The target is the archaeal addiction module toxin RelE.

Target sequence: MYNLDIKPEADKIFSKLSKKNKKQLAIIYKKIEEIRNNPEHDYKFLRTPLQSFKRVHIDKHFVLIFKIDHENEIVDIYYFDHHDKVYEWQPKE

Starting antibody Fv, numbered sequentially along each chain: VH: EVQLVESGAEVKKPGSSVKVSCKASGYNFLGSIIHWVRQAPGQGLEWMGGIIVLIDEAYYAQKFQGRVTITADESTSTAYMELSSLRSEDTAVYYCARTYLFAPDQREVWGQGTTVTVSS VL: QSALTQPASVSGSLGQSVTISCTGTSSNDISKGYISWYQQHPGKAPNLMIYEKNRQSGVSNRFSGSKSGNTASLTISGLQAEDEADYYCSSWKGTVIQVFGGGTKLTVL

Predicted starting complex, target first:
């Protein structure tokens, strides 16, 4: 199972979800565990200009955005939002 | 700062039950995994079980399956461990420990320990 | 019976190095597991020193961990009096399930 790195922006979003939508946060957690156990799965990428990022759907309308570092065996969680808003996201370093 | 404060020492008779509390402060309890680890006098550490607070799912070491119940109360930020059918061999210090759900190697904190004595 | 095998005791002189081993069993193979190392002084709760490759905040660089196959090692260099304590290895299965070694008493001579 790969290690996990939650980027500051994603951690802030999850903290808000713990108060506003506990059920959705639980779904996100279970998906992250699935990714950590199946890091070699062929996950889909976002479109340009975000094509370096992988994504999975949460519920019908939300997207979890991540990268997999196979060299260091880390799953990096970057962002979570409604699919209509993802391409408005400006990644931070 | 995150702290875990456990309930006070207990003296119990064989065949009874004990319920130890572990109150968390200074952090988001929902993002916690609360572990229970015991240590008999002069003995090593023994993991009993743990609970993922977010999803209310508890996991138990095989040795304790059927005797231990681990629960969490989000409204009071408190986890509980109840051990039933107590025997003299259950005399130990019972620790709770907290790990962060999304990064288990980070923000690990231990309670001070609760001494439980089982004697006739 | 401990889930992981550690020597009952090790000793070393001030300023020397010691290595504490932790070996998996047939039922608790650690070759693919995550390994933690804990220090415990008498009357105190255990303190996490190392998780996998990572020393915890405030832990001296004299402490290092390694793993080869089914054996993990904690090496303490430049032994100091305060290093005298009990040391436990632990293996994680996922994020929740944990097993401990039997513990090693370190004596500083």
């Amino acid at each position: 199972m790969y290690n996990l790195d939650i980027k500051p922006e994603a951690d802030k979003i999850f903290s808000k979800l713990s108060k506003k939508n506990k059920k959705q946060l639980a779904i996100i957690y279970k998906k992250i565990e699935e990714i950590r156990n199946n890091p070699e799965h062929d996950y889909k990428f976002l479109r340009t200009p975000l094509q370096s990022f992988k994504r999975v759907h949460i519920d019908k309308h939300f997207v979890l955005i991540f990268k997999i570092d196979h060299e260091n065996e880390i799953v990096d969680i970057y962002y979570f939002d409604h699919h209509d808003k993802v391409y408005e996201w400006q990644p931070k370093e | 700062e995150v702290q875990l404060v456990e309930s006070g020492a207990e003296v119990k008779k064989p065949g009874s039950s004990v319920k130890v509390s572990c109150k968390a402060s200074g952090y988001n309890f929902l993002g916690s995994i609360i572990h229970w680890v015991r240590q008999a006098p002069g003995q090593g550490l023994e993991w009993m079980g743990g609970i993922i607070v977010l999803i209310d799912e508890a996991y138990y070491a095989q040795k304790f399956q059927g005797r231990v119940t681990i629960t969490a109360d989000e409204s009071t930020s408190t986890a509980y461990m109840e051990l039933s059918s107590l025997r003299s061999e259950d005399t130990a210090v019972y620790y709770c420990a907290r790990t962060y759900l999304f990064a288990p190697d980070q923000r690990e904190v231990w309670g001070q320990g609760t001494t439980v004595t089982v004697s006739s | 019976q401990s889930a992981l095998t550690q020597p009952a005791s090790v000793s070393g002189s001030l300023g020397q190095s010691v290595t504490i081993s932790c070996t998996g069993t047939s039922s608790n193979d650690i070759s693919k597991g995550y390994i933690s190392w804990y220090q415990q002084h008498p009357g105190k709760a255990p303190n996490l020193m190392i998780y996998e490759k990572n020393r915890q905040s405030g832990v001296s660089n004299r402490f290092s961990g390694s793993k080869s196959g089914n054996t993990a090692s904690l090496t303490i260099s430049g032994l100091q009096a305060e290093d005298e304590a009990d040391y436990y290895c632990s293996s994680w299965k996922g994020t929740v399930i944990q097993v401990f070694g039997g513990g090693t008493k370190l004596t500083v001579l």

All structures and outcomes here are computed predictions, with nothing measured in a lab.

## Round 1

With heavy-chain L54D, Y100M and F102Y and light-chain Y34H, the modelled interaction gets far weaker. In the starting design, heavy-chain Leu54 and Phe102 cover a hydrophobic patch around target Leu25 and Tyr29, which may tolerate polar groups poorly. The variant has no reliable pose to check this against.

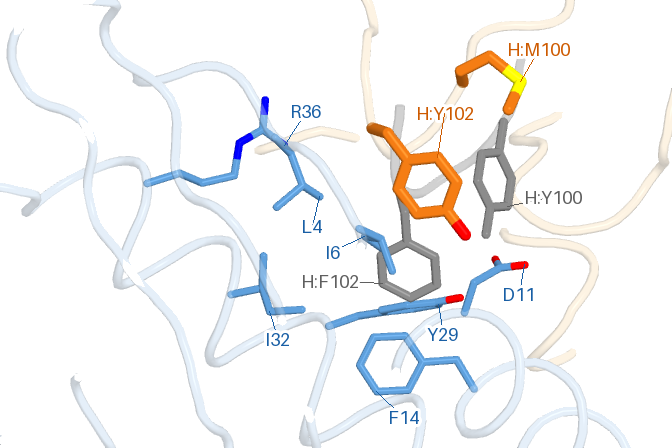
Heavy-chain F102Y and Y100M near target Asp11, Phe14 and Tyr29, with old side chains gray, new ones orange and target residues blue. These views use one predicted model apiece and draw its polar contacts as dashes; the description keeps to bonds found in a majority of the models.

## Round 2

Heavy-chain F102L with light-chain Y34H, G94I and T95L is computed to be very unfavorable. The swaps replace Phe102's broadly packed ring and Tyr34, which hydrogen bonds to the backbone of target Met1, Tyr2 and Asn3. Where the new side chains sit is uncertain.

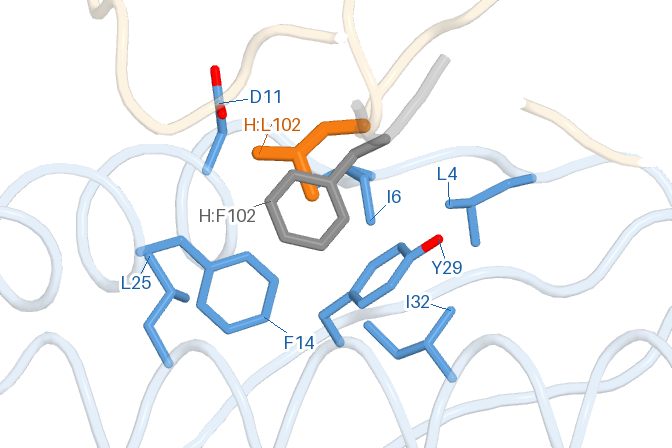
Heavy-chain F102L, overlaid on the earlier pose, near target Ile6, Phe14 and Leu25.

## Round 3

The variant carrying heavy-chain L30H and F102M is predicted to bind much worse. His30 keeps target Lys22 but loses Ser18, while Met102 gives up target Leu4 and Ile32. A flexible chain probably fills this hydrophobic pocket less completely than a ring.

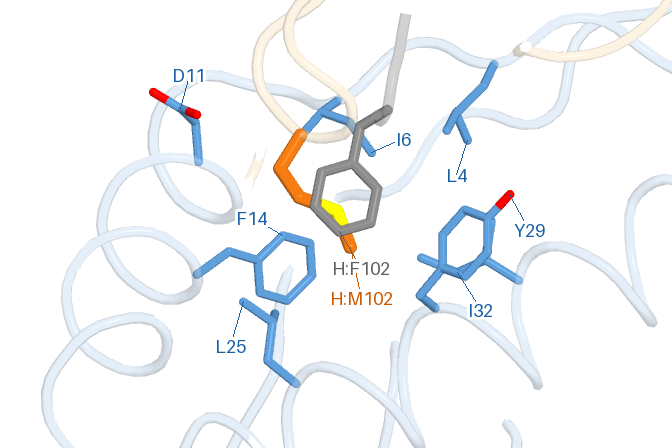
Heavy-chain F102M among target Leu4, Phe14 and Ile32.

## Round 4

Pairing heavy-chain L101R with light-chain T95L is predicted to be very harmful. Leu101 rests on target Tyr29, and Thr95 only grazes the target. A positive charge may fit badly so near target Arg36, but the variant cannot be placed with confidence.

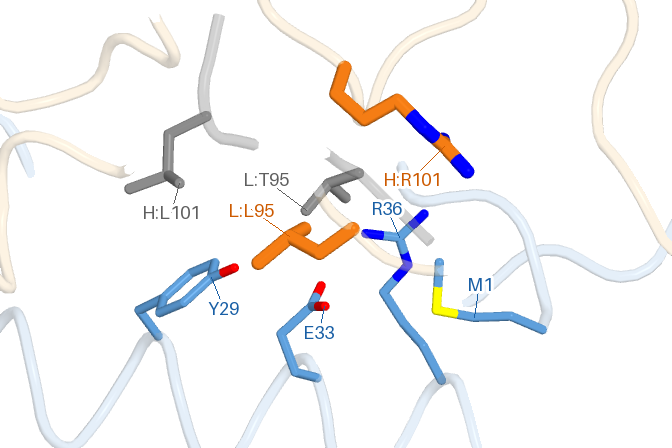
Light-chain T95L and heavy-chain L101R, overlaid on the earlier pose, near target Tyr29, Glu33 and Arg36.

## Round 5

Heavy-chain L30T and F102Y make the modelled interaction far weaker. No dependable pose emerges. Tyrosine may push a hydroxyl into the nonpolar pocket, and threonine offers less surface than leucine to target Ser18 and Lys22. The starting sequence remains the working design.

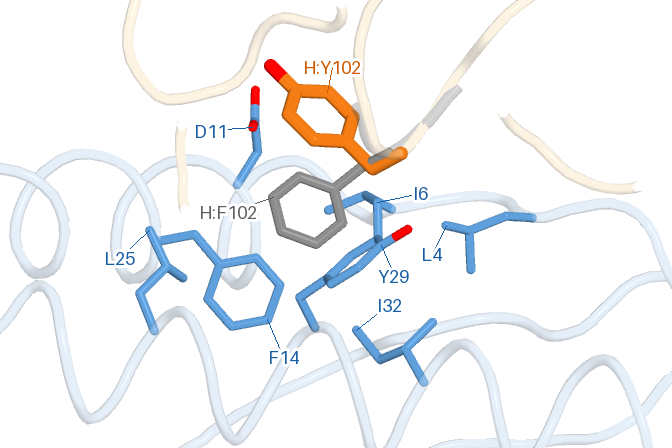
Heavy-chain F102Y, overlaid on the earlier pose, near target Ile6, Phe14 and Ile32.

## Round 6

Heavy-chain G31L and I55L are computed to be favorable. In CDR-H1, Leu31 reaches target Ser18, where glycine has no stable contact. In CDR-H2, Leu55 keeps target Ala26 and Lys30 and adds Tyr29. Either gain in helix packing could be responsible, and both swaps enter the working design.

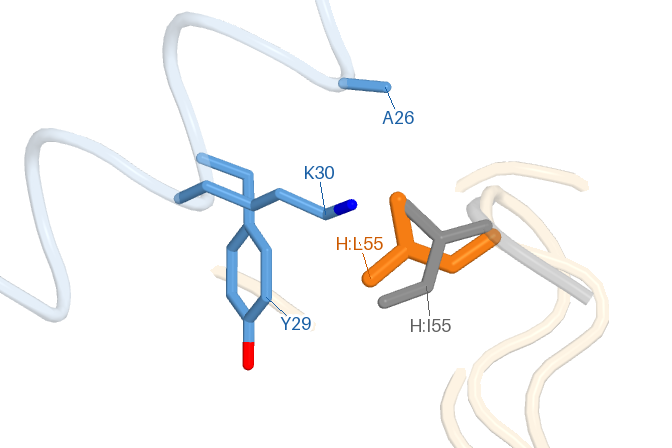
Heavy-chain I55L beside target Ala26, Tyr29 and Lys30.

## Round 7

With heavy-chain F102L and light-chain T95Y, the design is predicted to bind worse. Leu102 retains only Phe14 of the target's pocket, and Tyr95 trades a hydrogen bond to target Tyr29 for packing against Arg36. The underfilled pocket is a likely cost, and neither swap is kept.

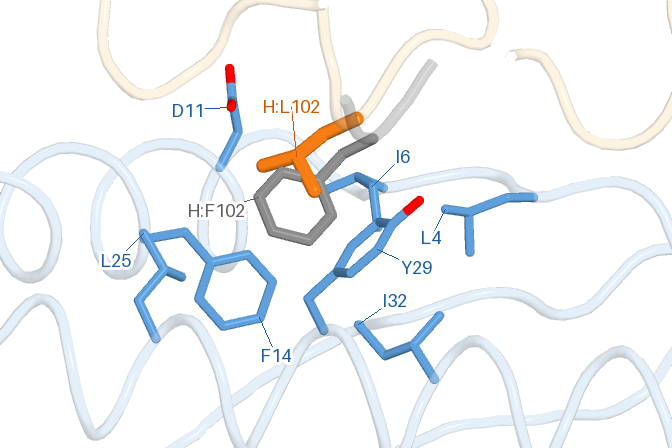
Heavy-chain F102L among target Phe14, Leu25 and Tyr29.

## Round 8

Heavy-chain Q106K and light-chain Y34L make the modelled interaction stronger. Lys106 brushes target Asp5, where glutamine has no lasting contact, so charge attraction may contribute. Leu34 still lies against target Met1 and Asn3 but loses tyrosine's backbone hydrogen bonds. The contacts do not clearly explain the gain. Both swaps are carried forward.

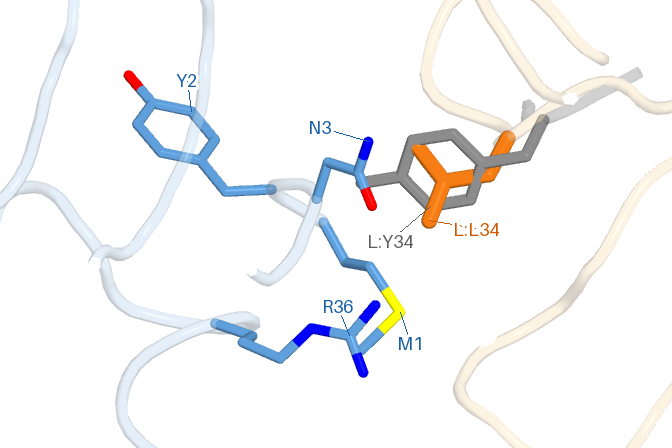
Light-chain Y34L beside target Met1, Tyr2 and Asn3.

## Round 9

Together, heavy-chain R107G and light-chain L34F are predicted to be harmless, with no clear gain. Gly107 forfeits the salt bridge to target Asp11, while Phe34 adds packing on target Tyr2 and light-chain Tyr51 gains a hydrogen bond to target Asn3. These effects may cancel, and the working design is unchanged.

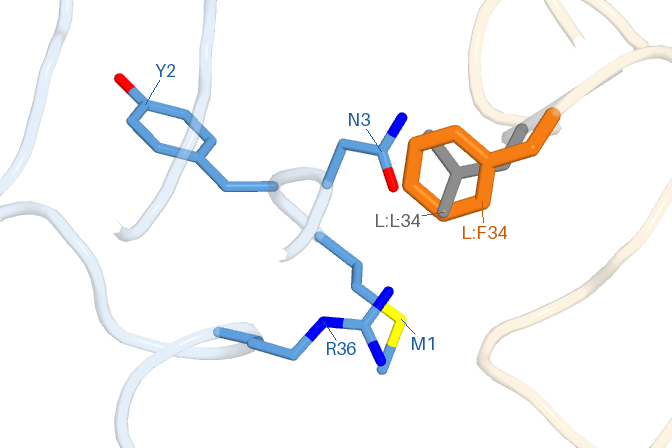
Light-chain L34F beside target Met1, Tyr2 and Asn3.

## Round 10

Heavy-chain L30F and L55P are computed to be strongly unfavorable. Phe30 loses target Ser18, and Pro55 loses target Tyr29 and Lys30. Heavy-chain Leu54 also comes away from target Leu25 and Ala26, and heavy-chain Glu74 loses its salt bridge to target Lys22. Proline may distort CDR-H2 enough to displace its neighbors.

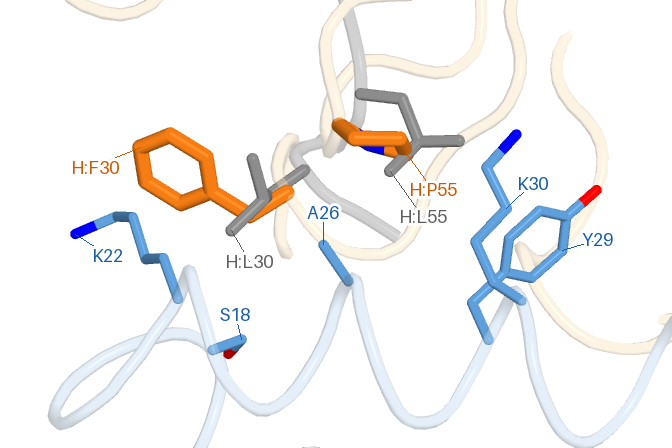
Heavy-chain L55P and L30F near target Ser18, Lys22, Ala26 and Tyr29.

## Round 11

Combining heavy-chain L101Y and R107K with light-chain L34I and G94E weakens the modelled interaction. Tyr101 reaches beyond target Tyr29 to Leu4, Ile32 and Glu33, and Ile34 packs as leucine does. However, target Asp11 loses its bonds to heavy-chain positions 100 and 107, and Glu94 sits near the like charge of target Glu33. Those costs plausibly outweigh the added packing.

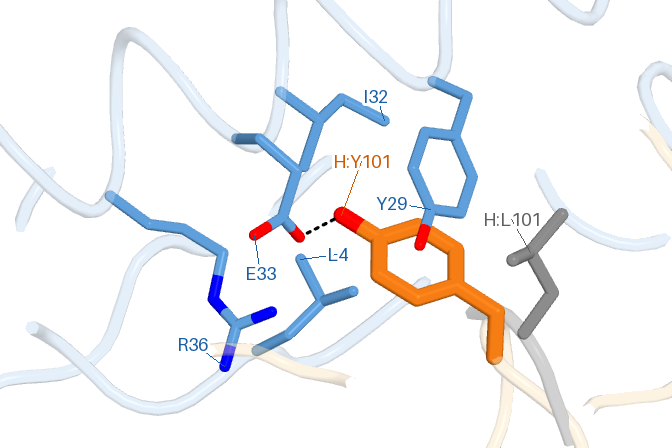
Heavy-chain L101Y among target Leu4, Tyr29, Ile32 and Glu33.

## Round 12

After heavy-chain L101V and F102I, predicted binding is much worse. Val101 still meets target Tyr29, but Ile102 keeps only target Ile6 and Phe14, and the salt bridge from heavy-chain Arg107 to target Asp11 breaks. Hydrophobicity without sufficient reach seems inadequate here.

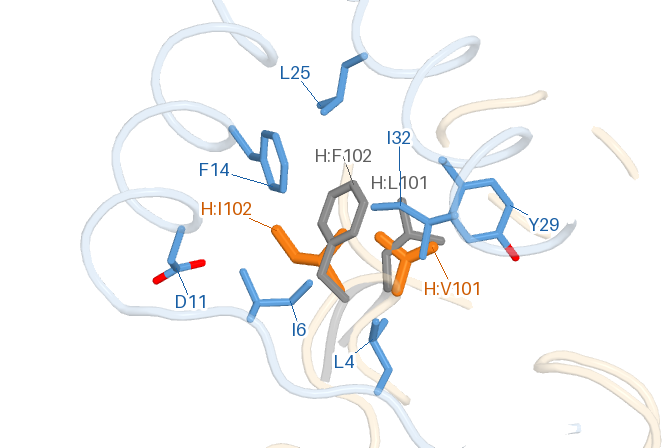
Heavy-chain F102I and L101V near target Ile6, Phe14 and Tyr29.

## Round 13

Heavy-chain E57T with light-chain T95D leaves the modelled interaction about the same. Thr57 drops a marginal contact with target Lys30. Asp95 preserves the hydrogen bond to target Tyr29 and adds a salt bridge to Arg36, perhaps offset by the cost of shedding water. Neither swap is adopted here.

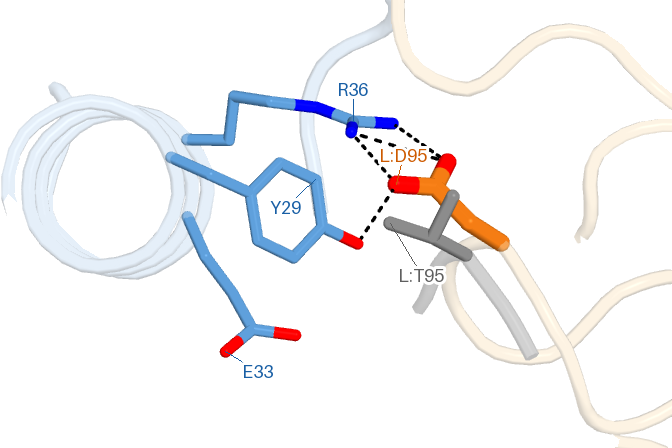
Light-chain T95D beside target Tyr29, Glu33 and Arg36.

## Round 14

The heavy-chain pair Y100F and L101Y is predicted to be harmful. Phe100 lacks the hydroxyl that bonds to target Asp11, while Tyr101 again spreads onto target Leu4, Ile32 and Glu33. The lost bond may be the cause, though the bulkier Tyr101 could itself be a liability.

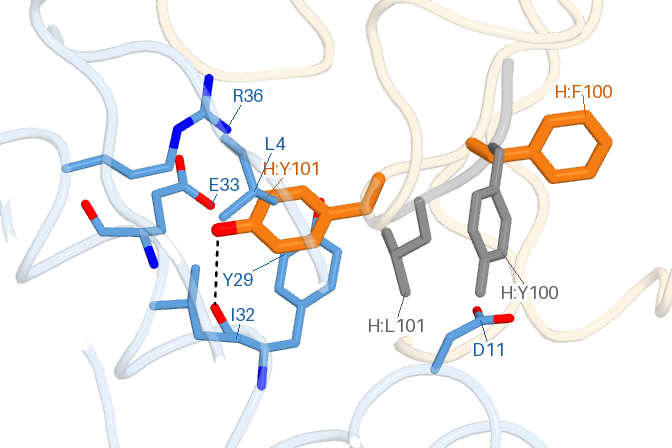
Heavy-chain L101Y and Y100F near target Asp11, Tyr29 and Glu33.

## Round 15

With heavy-chain L31K and F102L, the modelled interaction gets much weaker. Lys31 exchanges packing on target Ser18 for bonds to Asp11 and Ser15, while heavy-chain Tyr100 and Arg107 both lose that aspartate, suggesting competition. Leu102 gains target Leu4 but loses Leu25 and Ile32.

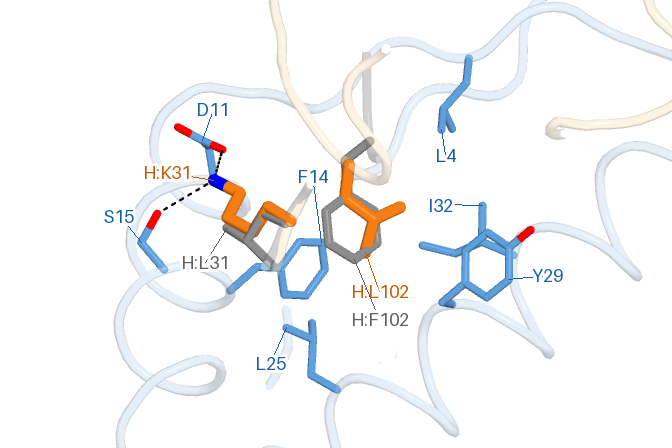
Heavy-chain F102L and L31K near target Asp11, Phe14 and Ser15.

## Round 16

The variant with heavy-chain L31I, E57T and D105G and light-chain L34F is predicted to bind better. Phe34 again adds target Tyr2, and light-chain Tyr51 again bonds to target Asn3, this time with heavy-chain Arg107 retained. Ile31 touches the target only lightly, and Thr57 and Gly105 have no stable contact. Glycine may let CDR-H3 relax, since its neighbor Pro104 now meets target Leu4. No single swap can be credited, and all four join the working design.

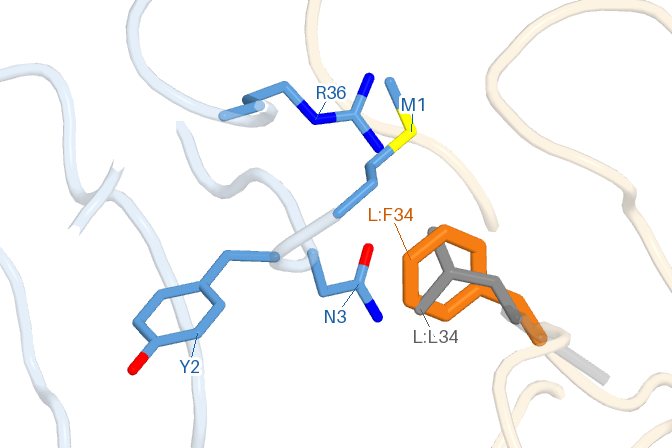
Light-chain L34F near target Met1, Tyr2, Asn3 and Arg36.

## Round 17

Heavy-chain L55G, F102S and R107P with light-chain Y51R are computed to be highly unfavorable. Gly55, Pro107 and Arg51 all lose hold of the target. Ser102 hydrogen bonds to target Asp11 but packs only against Ile6. The pose shifts, probably because several anchors disappear at once.

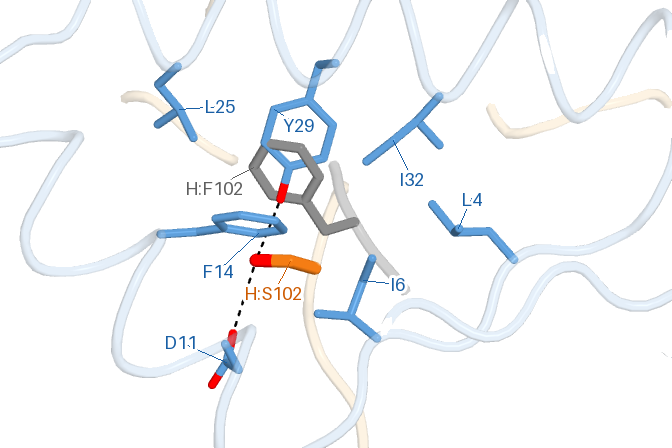
Heavy-chain F102S among target Ile6, Asp11 and Phe14.

## Round 18

Heavy-chain L101F and A103Y weaken the modelled interaction. Phe101 adds target Leu25, and Tyr103 lies along target Leu4, Asp5 and Ile6, a strand alanine only skims. Meanwhile, heavy-chain Phe102, Pro104 and Lys106 lose target Leu25, Leu4 and Asp5, respectively. The new rings appear to displace their neighbors, and neither is kept.

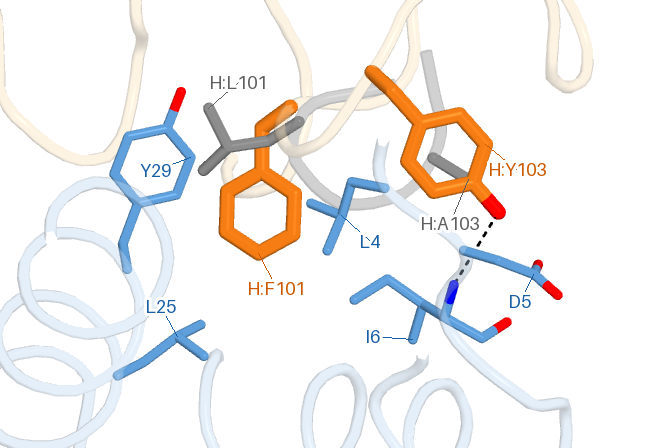
Heavy-chain L101F and A103Y near target Leu4, Asp5, Ile6, Leu25 and Tyr29.

## What the predictions favor

The best design comes from round 16 and is predicted to bind far better than the start. It carries heavy-chain G31I, I55L, E57T, D105G and Q106K, plus light-chain Y34F.

Final sequence: VH: EVQLVESGAEVKKPGSSVKVSCKASGYNFLISIIHWVRQAPGQGLEWMGGIIVLLDTAYYAQKFQGRVTITADESTSTAYMELSSLRSEDTAVYYCARTYLFAPGKREVWGQGTTVTVSS VL: QSALTQPASVSGSLGQSVTISCTGTSSNDISKGFISWYQQHPGKAPNLMIYEKNRQSGVSNRFSGSKSGNTASLTISGLQAEDEADYYCSSWKGTVIQVFGGGTKLTVL

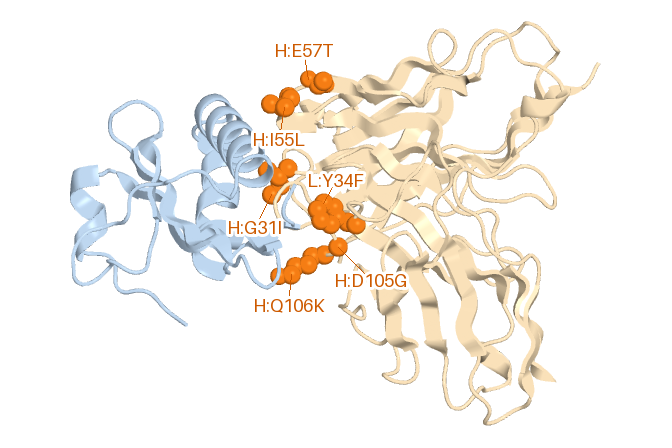
The whole final complex, with the target pale blue, the binder pale orange and side chains that differ from the start as orange spheres.

The predictions favor phenylalanine at heavy-chain 102, filling the pocket formed by target Ile6, Phe14, Leu25, Tyr29 and Ile32. Every variant with an aliphatic or more polar replacement fares worse, although each also carries other swaps. Around this anchor, they favor leucines at heavy-chain 30, 54, 55 and 101 against the target's helical surface, and a nonpolar leucine or phenylalanine at light-chain 34 against its N-terminus.

Among polar contacts, the favored arrangement pairs heavy-chain Tyr100 and Arg107 with target Asp11, heavy-chain Lys106 with target Asp5, and light-chain Tyr51 with target Asn3. Losing Arg107 is tolerated in one variant, alongside light-chain L34F.

The models argue against proline at heavy-chain 55, extra rings on either side of Phe102, a lysine that competes for target Asp11, and an acidic residue at light-chain 94 beside target Glu33. New contacts look most useful when they leave the pocket filled and the bonds to target Asp11 intact.